Student: The target is a (2Fe-2S) ferredoxin domain-containing protein from Archangium, and the site is a patch of loops with adjoining helices and a strand.

The target sequence is: MSEPKEVQPRWEGLVFVCRKCMKRAGAEDVRSTLKEELGRGVRVVRSSCLKLCPKGRVTVVVGSGEGMRCLLVDPEEDADSLVRAVSRALGRPPE

The starting antibody Fv is: VH: QVQLVQSGAEVKKPGASVKVSCKAFGYTKNARYMHWVRQAPGQGLEWVGWINLNSGATNYAQKFQGRVTMTRDTSISTAYMELSRLRSDDTAVYYCARGPNRPGNNIIWGQGTMVTVSS VL: DIQMTQSPSSVSASVGDRVTIACRASESTFDFLNWYQQRPGKAPQLLIYAATNLQSGVPSRFSGSGSGTDFTLTINSLQPEDFATYYCQQRFSLPRTFGGGTKLEIK

Predicted starting complex, target first:
Amino acid sequence: MSEPKEVQPRWEGLVFVCRKCMKRAGAEDVRSTLKEELGRGVRVVRSSCLKLCPKGRVTVVVGSGEGMRCLLVDPEEDADSLVRAVSRALGRPPE
Amino acid sequence: QVQLVQSGAEVKKPGASVKVSCKAFGYTKNARYMHWVRQAPGQGLEWVGWINLNSGATNYAQKFQGRVTMTRDTSISTAYMELSRLRSDDTAVYYCARGPNRPGNNIIWGQGTMVTVSS
Amino acid sequence: DIQMTQSPSSVSASVGDRVTIACRASESTFDFLNWYQQRPGKAPQLLIYAATNLQSGVPSRFSGSGSGTDFTLTINSLQPEDFATYYCQQRFSLPRTFGGGTKLEIK
Repeated sequence: MSEPKEVQPRWEGLVFVCRKCMKRAGAEDVRSTLKEELGRGVRVVRSSCLKLCPKGRVTVVVGSGEGMRCLLVDPEEDADSLVRAVSRALGRPPE
Repeated sequence: QVQLVQSGAEVKKPGASVKVSCKAFGYTKNARYMHWVRQAPGQGLEWVGWINLNSGATNYAQKFQGRVTMTRDTSISTAYMELSRLRSDDTAVYYCARGPNRPGNNIIWGQGTMVTVSS
Repeated sequence: DIQMTQSPSSVSASVGDRVTIACRASESTFDFLNWYQQRPGKAPQLLIYAATNLQSGVPSRFSGSGSGTDFTLTINSLQPEDFATYYCQQRFSLPRTFGGGTKLEIK
């Protein structure tokens, strides 16, 4: 094997949710909410430290055809508000 | 139409503990955190900590670490804050507060619980 | 911890006056800043969220400005019901620290 093969993934976007941020805020439900609500076209995964370490917010990095966006999510926000913010970052049309 | 109703005023001696309750009425959920904030007579507001009502996870301001315990009982929609080894400078009104759970939603406050620590 | 410094600590003003209250954070809070009004014997009430947005039901004479570390609450044409204590609070980091408060008194 000399070169890695580039492939096109079947998903439209990738969402990383910082594990450490979720633990500090007691907000593991940020990742599960995003996974449940964004659908199969978006991969939502936990990440290790992203070097963006706000105490009291959850760092969420969104990668898609729209580029890379970094959100500092308030764990107090409800599911609808969270999903709307990430959907905007994915480049989905507003409701 | 969420309302937070707190337990009644308490008078305690130095070294004792106090446990303040905060019961939610009319709750339709969506707010996952309960904050506790105190205010000494004639003084400003001070954030004590918060609890995630779903998971029970807490975060306390450093000055209360080791003396405060926040808990909840979801079966009766009630959050608790216990402060131990009381001193006279713990005399304050203690508030519970909830929200906002989205931009534009209000913050709902309890009516406050006066805790007086005196010999 | 992010320290919030309010100034002035008190102000005397007359009905109809314009009043400006400042809040400074020891490090950037972006726009994650709330303003609260507290009347004597009452719990605080939210006035401004995210530095500049009026909470529903708050009169338009209130406005908030600033971002990062420097924030301002302005009351245009002061009314009798506006005599209260005002607090800023950053909601970017834990602990969610408050400013020391500004007491607005009738002259």

How should I read the results?

Tutor: Every structure and binding outcome here is a computed prediction, not a measurement. Binder residues carry HC or LC, for heavy or light chain, and unprefixed residues are the target's. Numbering is sequential along each chain. Each mutant is compared with the parent sequence, the best design so far.

Student: HC Arg32, in CDR-H1, forms a salt bridge with Asp29 and hydrogen-bonds to the backbones of Pro75 and Glu77. Is the HC R32K version a better binder?

Tutor: Yes, it's predicted to be better, and it becomes the parent sequence. Lysine keeps those bonds and also rests against Glu76, so the slimmer cation may fit this acidic patch more easily.

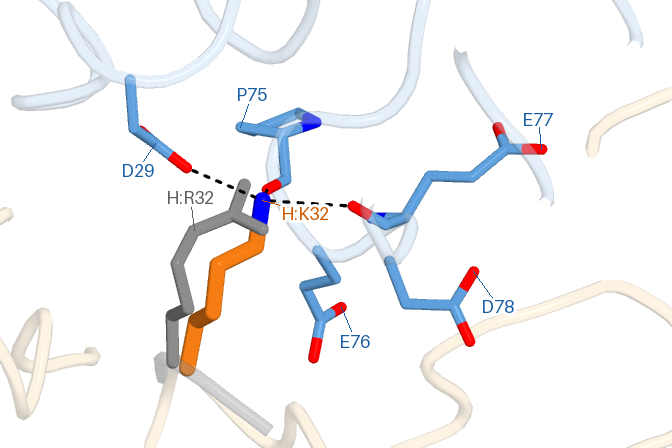
HC R32K beside Asp29 and Pro75 to Asp78, with the old side chain gray, the new one orange and target residues blue. In every panel, a dashed line is a polar contact in that particular model; the discussion ignores those that don't recur across predictions.

Student: LC Leu94, in CDR-L3, lies against Lys55 and Gly56. Would LC L94N be a gain or a loss?

Tutor: A predicted loss. Asparagine makes a backbone hydrogen bond with Lys55 but gives up the packing, suggesting that this spot prefers a nonpolar side chain.

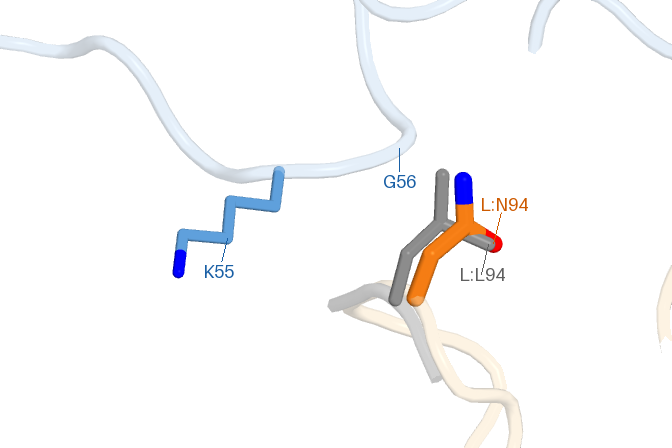
LC L94N with Lys55 and Gly56.

Student: LC Phe92, in the same loop, contacts Pro54. Is LC F92D an improvement?

Tutor: No, it's modelled as a step backward. Aspartate pairs with Arg57, but the Pro54 contact goes and LC Phe30 leaves Leu72. The salt bridge probably cannot repay the lost hydrophobic contact.

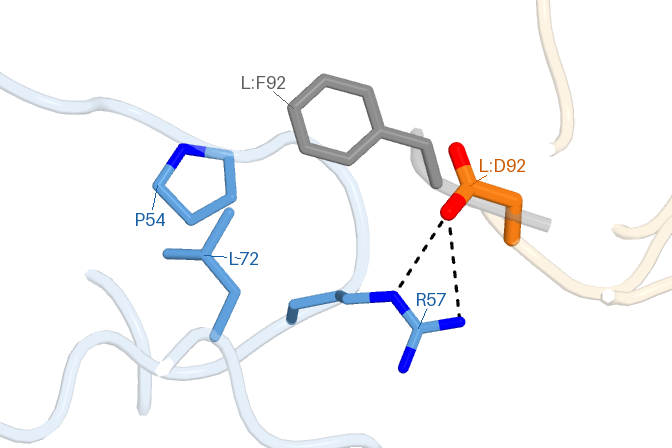
LC F92D with Pro54, Arg57 and Leu72.

Student: HC Tyr33 hydrogen-bonds to the Ala25 backbone and sits against Pro75 and Glu76. HC Pro103, in CDR-H3, grazes Glu77 and Ser81. Does HC Y33K with HC P103R improve or worsen binding?

Tutor: It greatly worsens predicted binding. No reliable arrangement of the complex emerges, so there are no new contacts to read. Losing the ring is a plausible cause, but both substitutions could contribute.

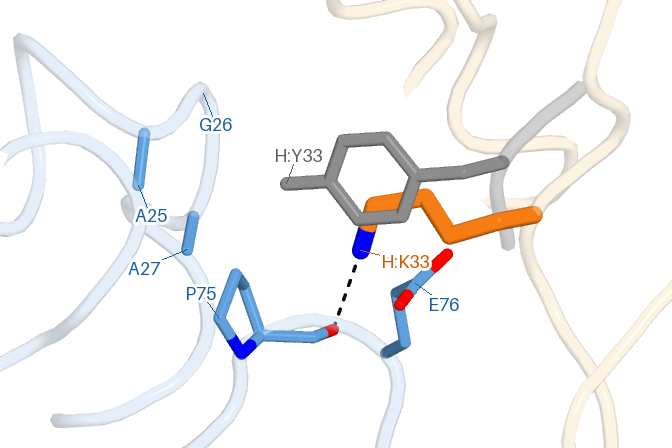
HC Y33K with Ala25, Pro75 and Glu76.

Student: HC Ala57, in CDR-H2, just brushes Gly26. Does HC A57H, with LC L94E replacing the leucine against Lys55 and Gly56, make a better binder?

Tutor: No, it's expected to be poorer. Histidine settles against Gly26, while glutamate keeps leucine's contacts and adds a backbone bond to Lys55. However, HC Trp50 shifts from Pro75 and Glu76 to Ala25, and LC Phe30 loses Leu72, which may outweigh the additions.

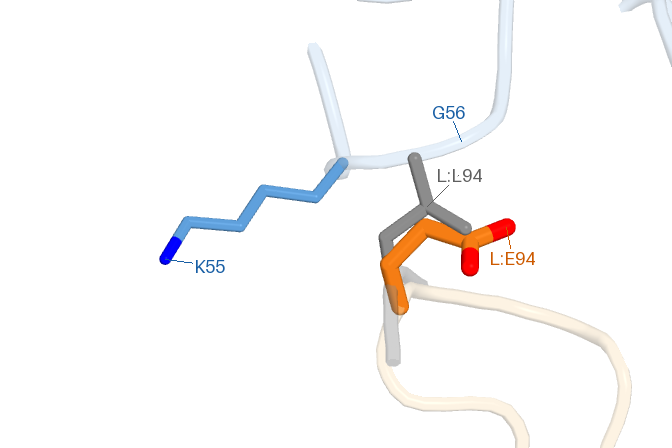
LC L94E with Lys55 and Gly56.

Student: HC Gly99 hardly reaches Glu76, which HC Tyr33 leans on. Would HC Y33W with HC G99S be a gain or a loss?

Tutor: A large predicted loss. Serine hydrogen-bonds to Glu76, and tryptophan keeps the packing but bonds to the backbone of Pro75 instead of Ala25. HC Lys32 loses its bonds to Pro75 and Glu77, so the added bulk may crowd this region.

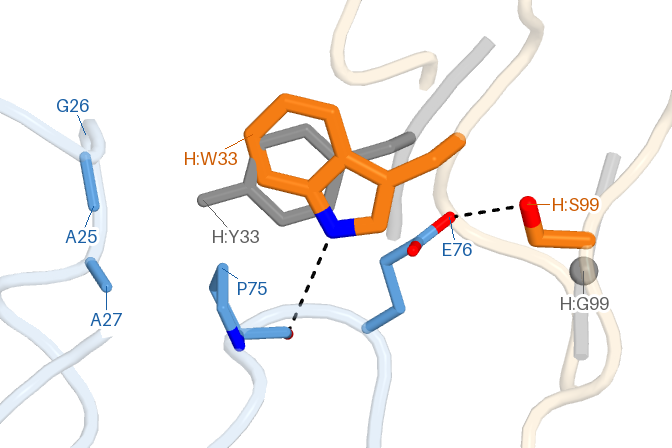
HC Y33W and HC G99S with Ala25, Pro75 and Glu76.

Student: Is HC Y33R alone, replacing the tyrosine between Ala25, Pro75 and Glu76, an improvement?

Tutor: No, it's computed as a big step backward, with no dependable placement on the target. Despite the nearby acids, a positive charge apparently cannot replace tyrosine's ring and hydroxyl.

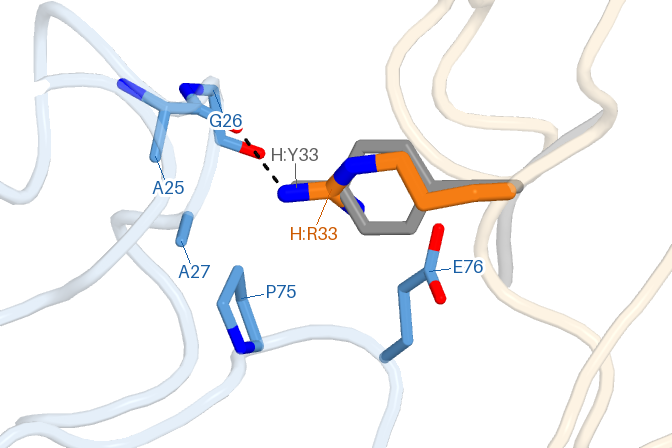
HC Y33R with Ala25, Pro75 and Glu76.

Student: Returning to LC Phe92 against Pro54, does LC F92L improve or worsen binding?

Tutor: It improves predicted binding and joins HC R32K in the parent sequence. Leucine still covers Pro54, and LC Leu94 gains a backbone bond with Lys55. A smaller hydrophobic residue may let the loop settle better.

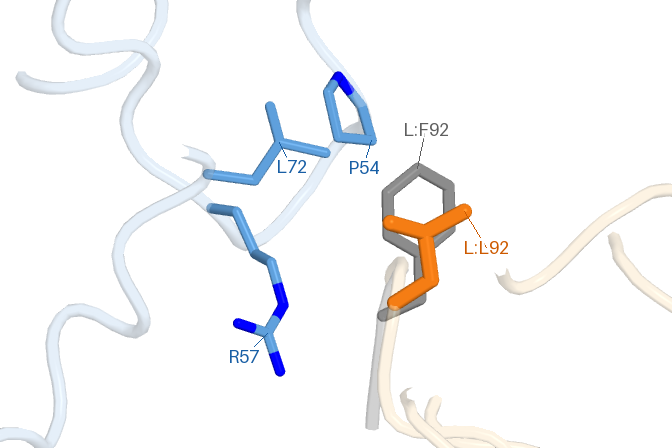
LC F92L with Pro54, Arg57 and Leu72.

Student: LC Leu94 now has that bond as well as its contacts with Lys55 and Gly56. Is the LC L94D version a better binder?

Tutor: No, it's predicted to be poorer. Aspartate holds on to Lys55 but forms no salt bridge and loses Gly56. Again, nonpolar surface seems more useful here.

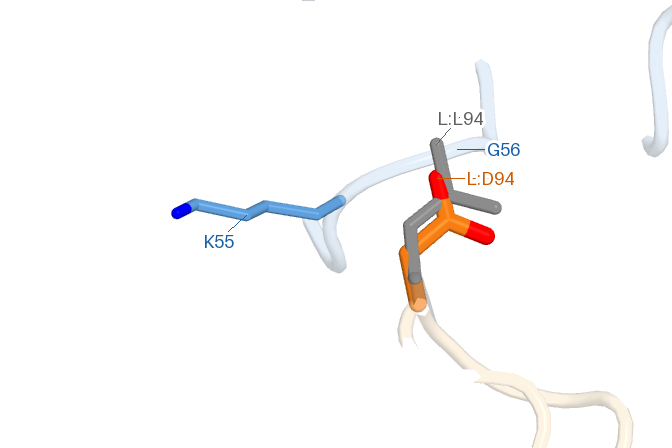
LC L94D with Lys55 and Gly56.

Student: HC Lys32 engages Asp29 and Pro75 to Glu77, while HC Asn101 bonds backbone to backbone with Asp78. Would HC K32R with HC N101V be a gain or a loss?

Tutor: A modelled loss. Valine preserves the backbone bond, but arginine drops the Glu76 and Glu77 contacts. That fits the earlier preference for lysine, though valine may share the blame.

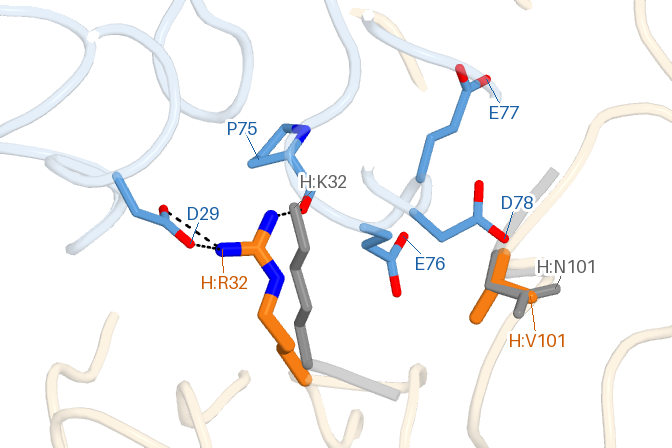
HC K32R and HC N101V with Asp29 and Pro75 to Asp78.

Student: HC Asn30, in CDR-H1, touches Asp78. Is HC N30K an improvement?

Tutor: No, it's predicted to be on par, so the parent sequence stays. Lysine finds no lasting partner, suggesting that the old contact contributes little.

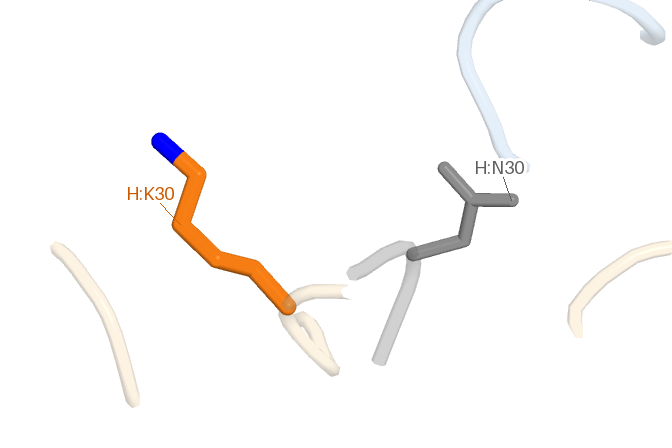
HC N30K, with the old binder laid onto the new pose and no target residue close enough to draw.

Student: HC Arg102, in CDR-H3, forms a salt bridge with Asp78 but lies near the similarly charged Arg84. Does HC R102Y improve or worsen binding?

Tutor: It's expected to worsen it. Tyrosine only skims Asp78, and HC Asn101 loses its backbone bond there. The salt bridge probably matters more than relief from repulsion.

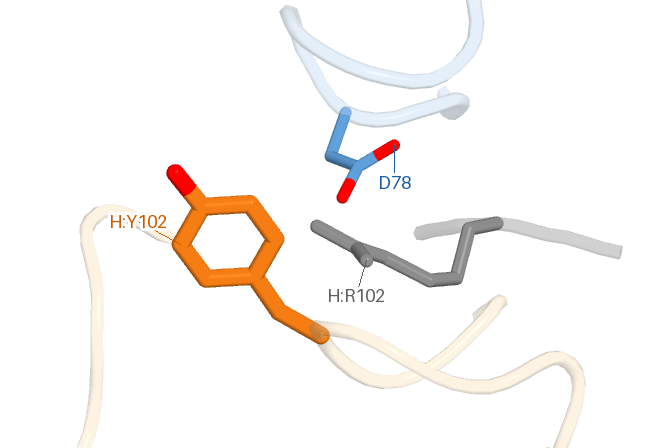
HC R102Y with Asp78, the old binder laid onto the new pose.

Student: HC Ser55 lightly touches Gly26, and LC Phe30, in CDR-L1, rests on Leu72. Does HC S55M with LC F30N make a better binder?

Tutor: No, it's computed to be poorer. Methionine reaches Glu28 and Asp29, but asparagine scarcely meets Leu72, and HC Lys32 loses Glu76 and Glu77. Those losses may dominate, though neither substitution is tested alone.

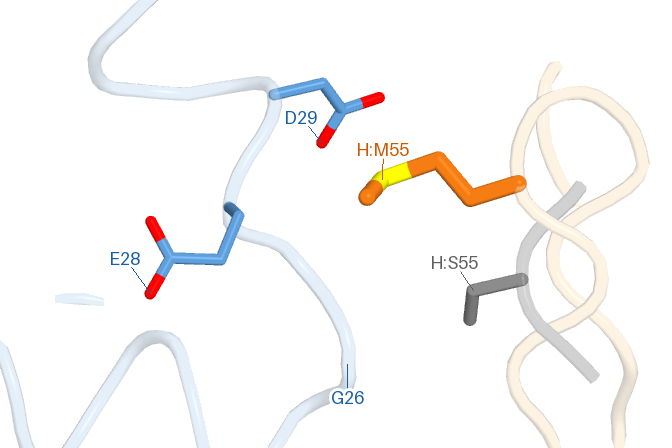
HC S55M with Gly26, Glu28 and Asp29.

Student: HC Lys32 pairs with Asp29, and LC Leu92 covers Pro54. Would HC K32R with LC L92G be a gain or a loss?

Tutor: A large predicted loss. Arginine keeps the polar bonds but not the Glu76 packing, and glycine makes only glancing contact with Pro54, Lys55 and Arg57. Removing that side chain may loosen the loop, compounding the return to arginine.

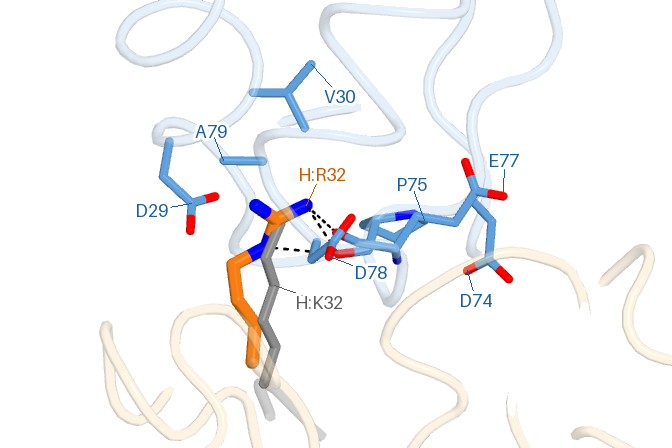
HC K32R with Asp29, Pro75 and Glu77.

Student: HC Asn101 and LC Leu94 make backbone bonds with Asp78 and Lys55, respectively. Is HC N101P with LC L94D an improvement?

Tutor: No, it's modelled as a step backward. Proline, lacking an amide hydrogen, loses the Asp78 bond, and aspartate again loses Gly56. LC L94D is unfavorable alone, so proline's share is uncertain.

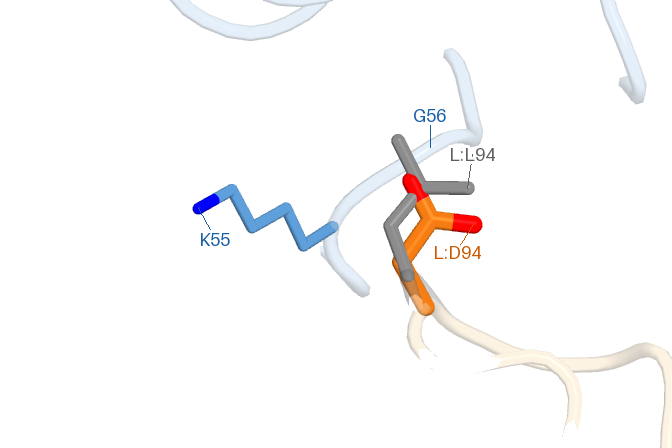
LC L94D beside Lys55 and Gly56.

Student: LC Ser93 grazes Pro54 and Lys55. Does LC S93L, with HC N101S at the Asp78 backbone contact, improve or worsen binding?

Tutor: It worsens predicted binding. Serine keeps the backbone bond, and leucine nestles against Pro54 and Lys55, so the contacts don't explain this result.

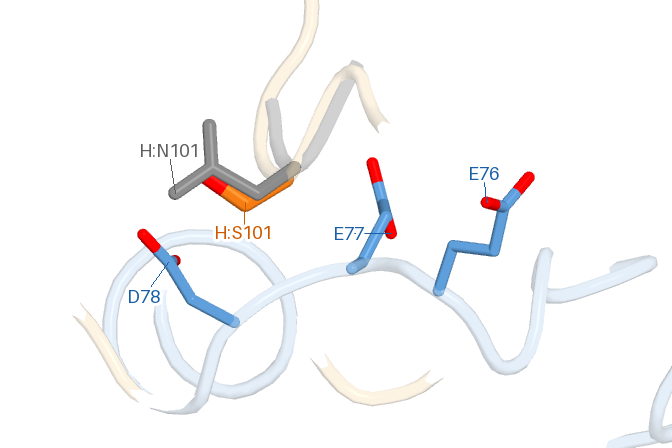
HC N101S with Glu76, Glu77 and Asp78.

Student: LC Ser93 has only those faint contacts, while LC Leu94 lies along Lys55 and Gly56. Does LC S93D with LC L94F make a better binder?

Tutor: Yes, it's predicted to be better, and both are kept. Aspartate touches Lys55 and hydrogen-bonds to its backbone, phenylalanine spans Ala25, Gly56 and Pro75, and LC Leu92 gains a backbone bond with Gly56. The ring may bridge separate target segments while aspartate takes over at Lys55, but neither can be credited alone.

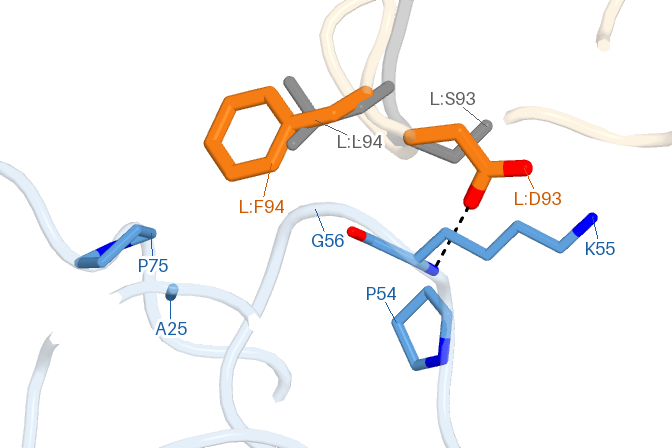
LC S93D and LC L94F with Ala25, Lys55, Gly56 and Pro75.

Student: Which design comes out best overall?

Tutor: The one carrying HC R32K, LC F92L, LC S93D and LC L94F. It is predicted to bind far better than the start, with a confidently modelled interface.

Its sequence is: VH: QVQLVQSGAEVKKPGASVKVSCKAFGYTKNAKYMHWVRQAPGQGLEWVGWINLNSGATNYAQKFQGRVTMTRDTSISTAYMELSRLRSDDTAVYYCARGPNRPGNNIIWGQGTMVTVSS VL: DIQMTQSPSSVSASVGDRVTIACRASESTFDFLNWYQQRPGKAPQLLIYAATNLQSGVPSRFSGSGSGTDFTLTINSLQPEDFATYYCQQRLDFPRTFGGGTKLEIK

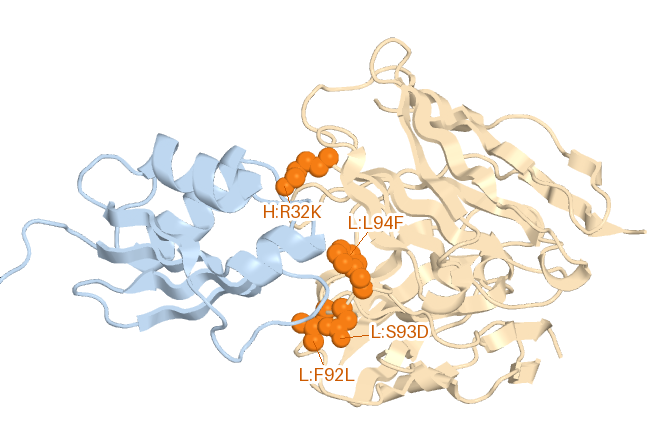
The whole final complex, with the target pale blue, the binder pale orange and side chains that differ from the start as orange spheres.

Student: So what does this target want from a binder?

Tutor: At the acidic patch, the predictions favor lysine at HC 32 for Asp29, arginine at HC 102 for Asp78 and Asp80, and tyrosine at HC 33 between Ala25, Pro75 and Glu76. HC Asn101 supplies a backbone bond to Asp78, and every mutant replacing it fares worse, though always alongside another substitution. HC His35 at Glu76 and LC Arg96 at Asp74 add polar contacts whose importance is untested.

Around Pro54 to Gly56, they favor leucine at LC 92 and the pairing of aspartate at LC 93 with phenylalanine at LC 94, while LC Phe30 stays on Leu72. They disfavor cations at HC 33, extra bulk at HC 33 and HC 99 together, and trading hydrophobic packing at LC 92 or LC 94 for polar side chains, even where a complementary charge lies nearby.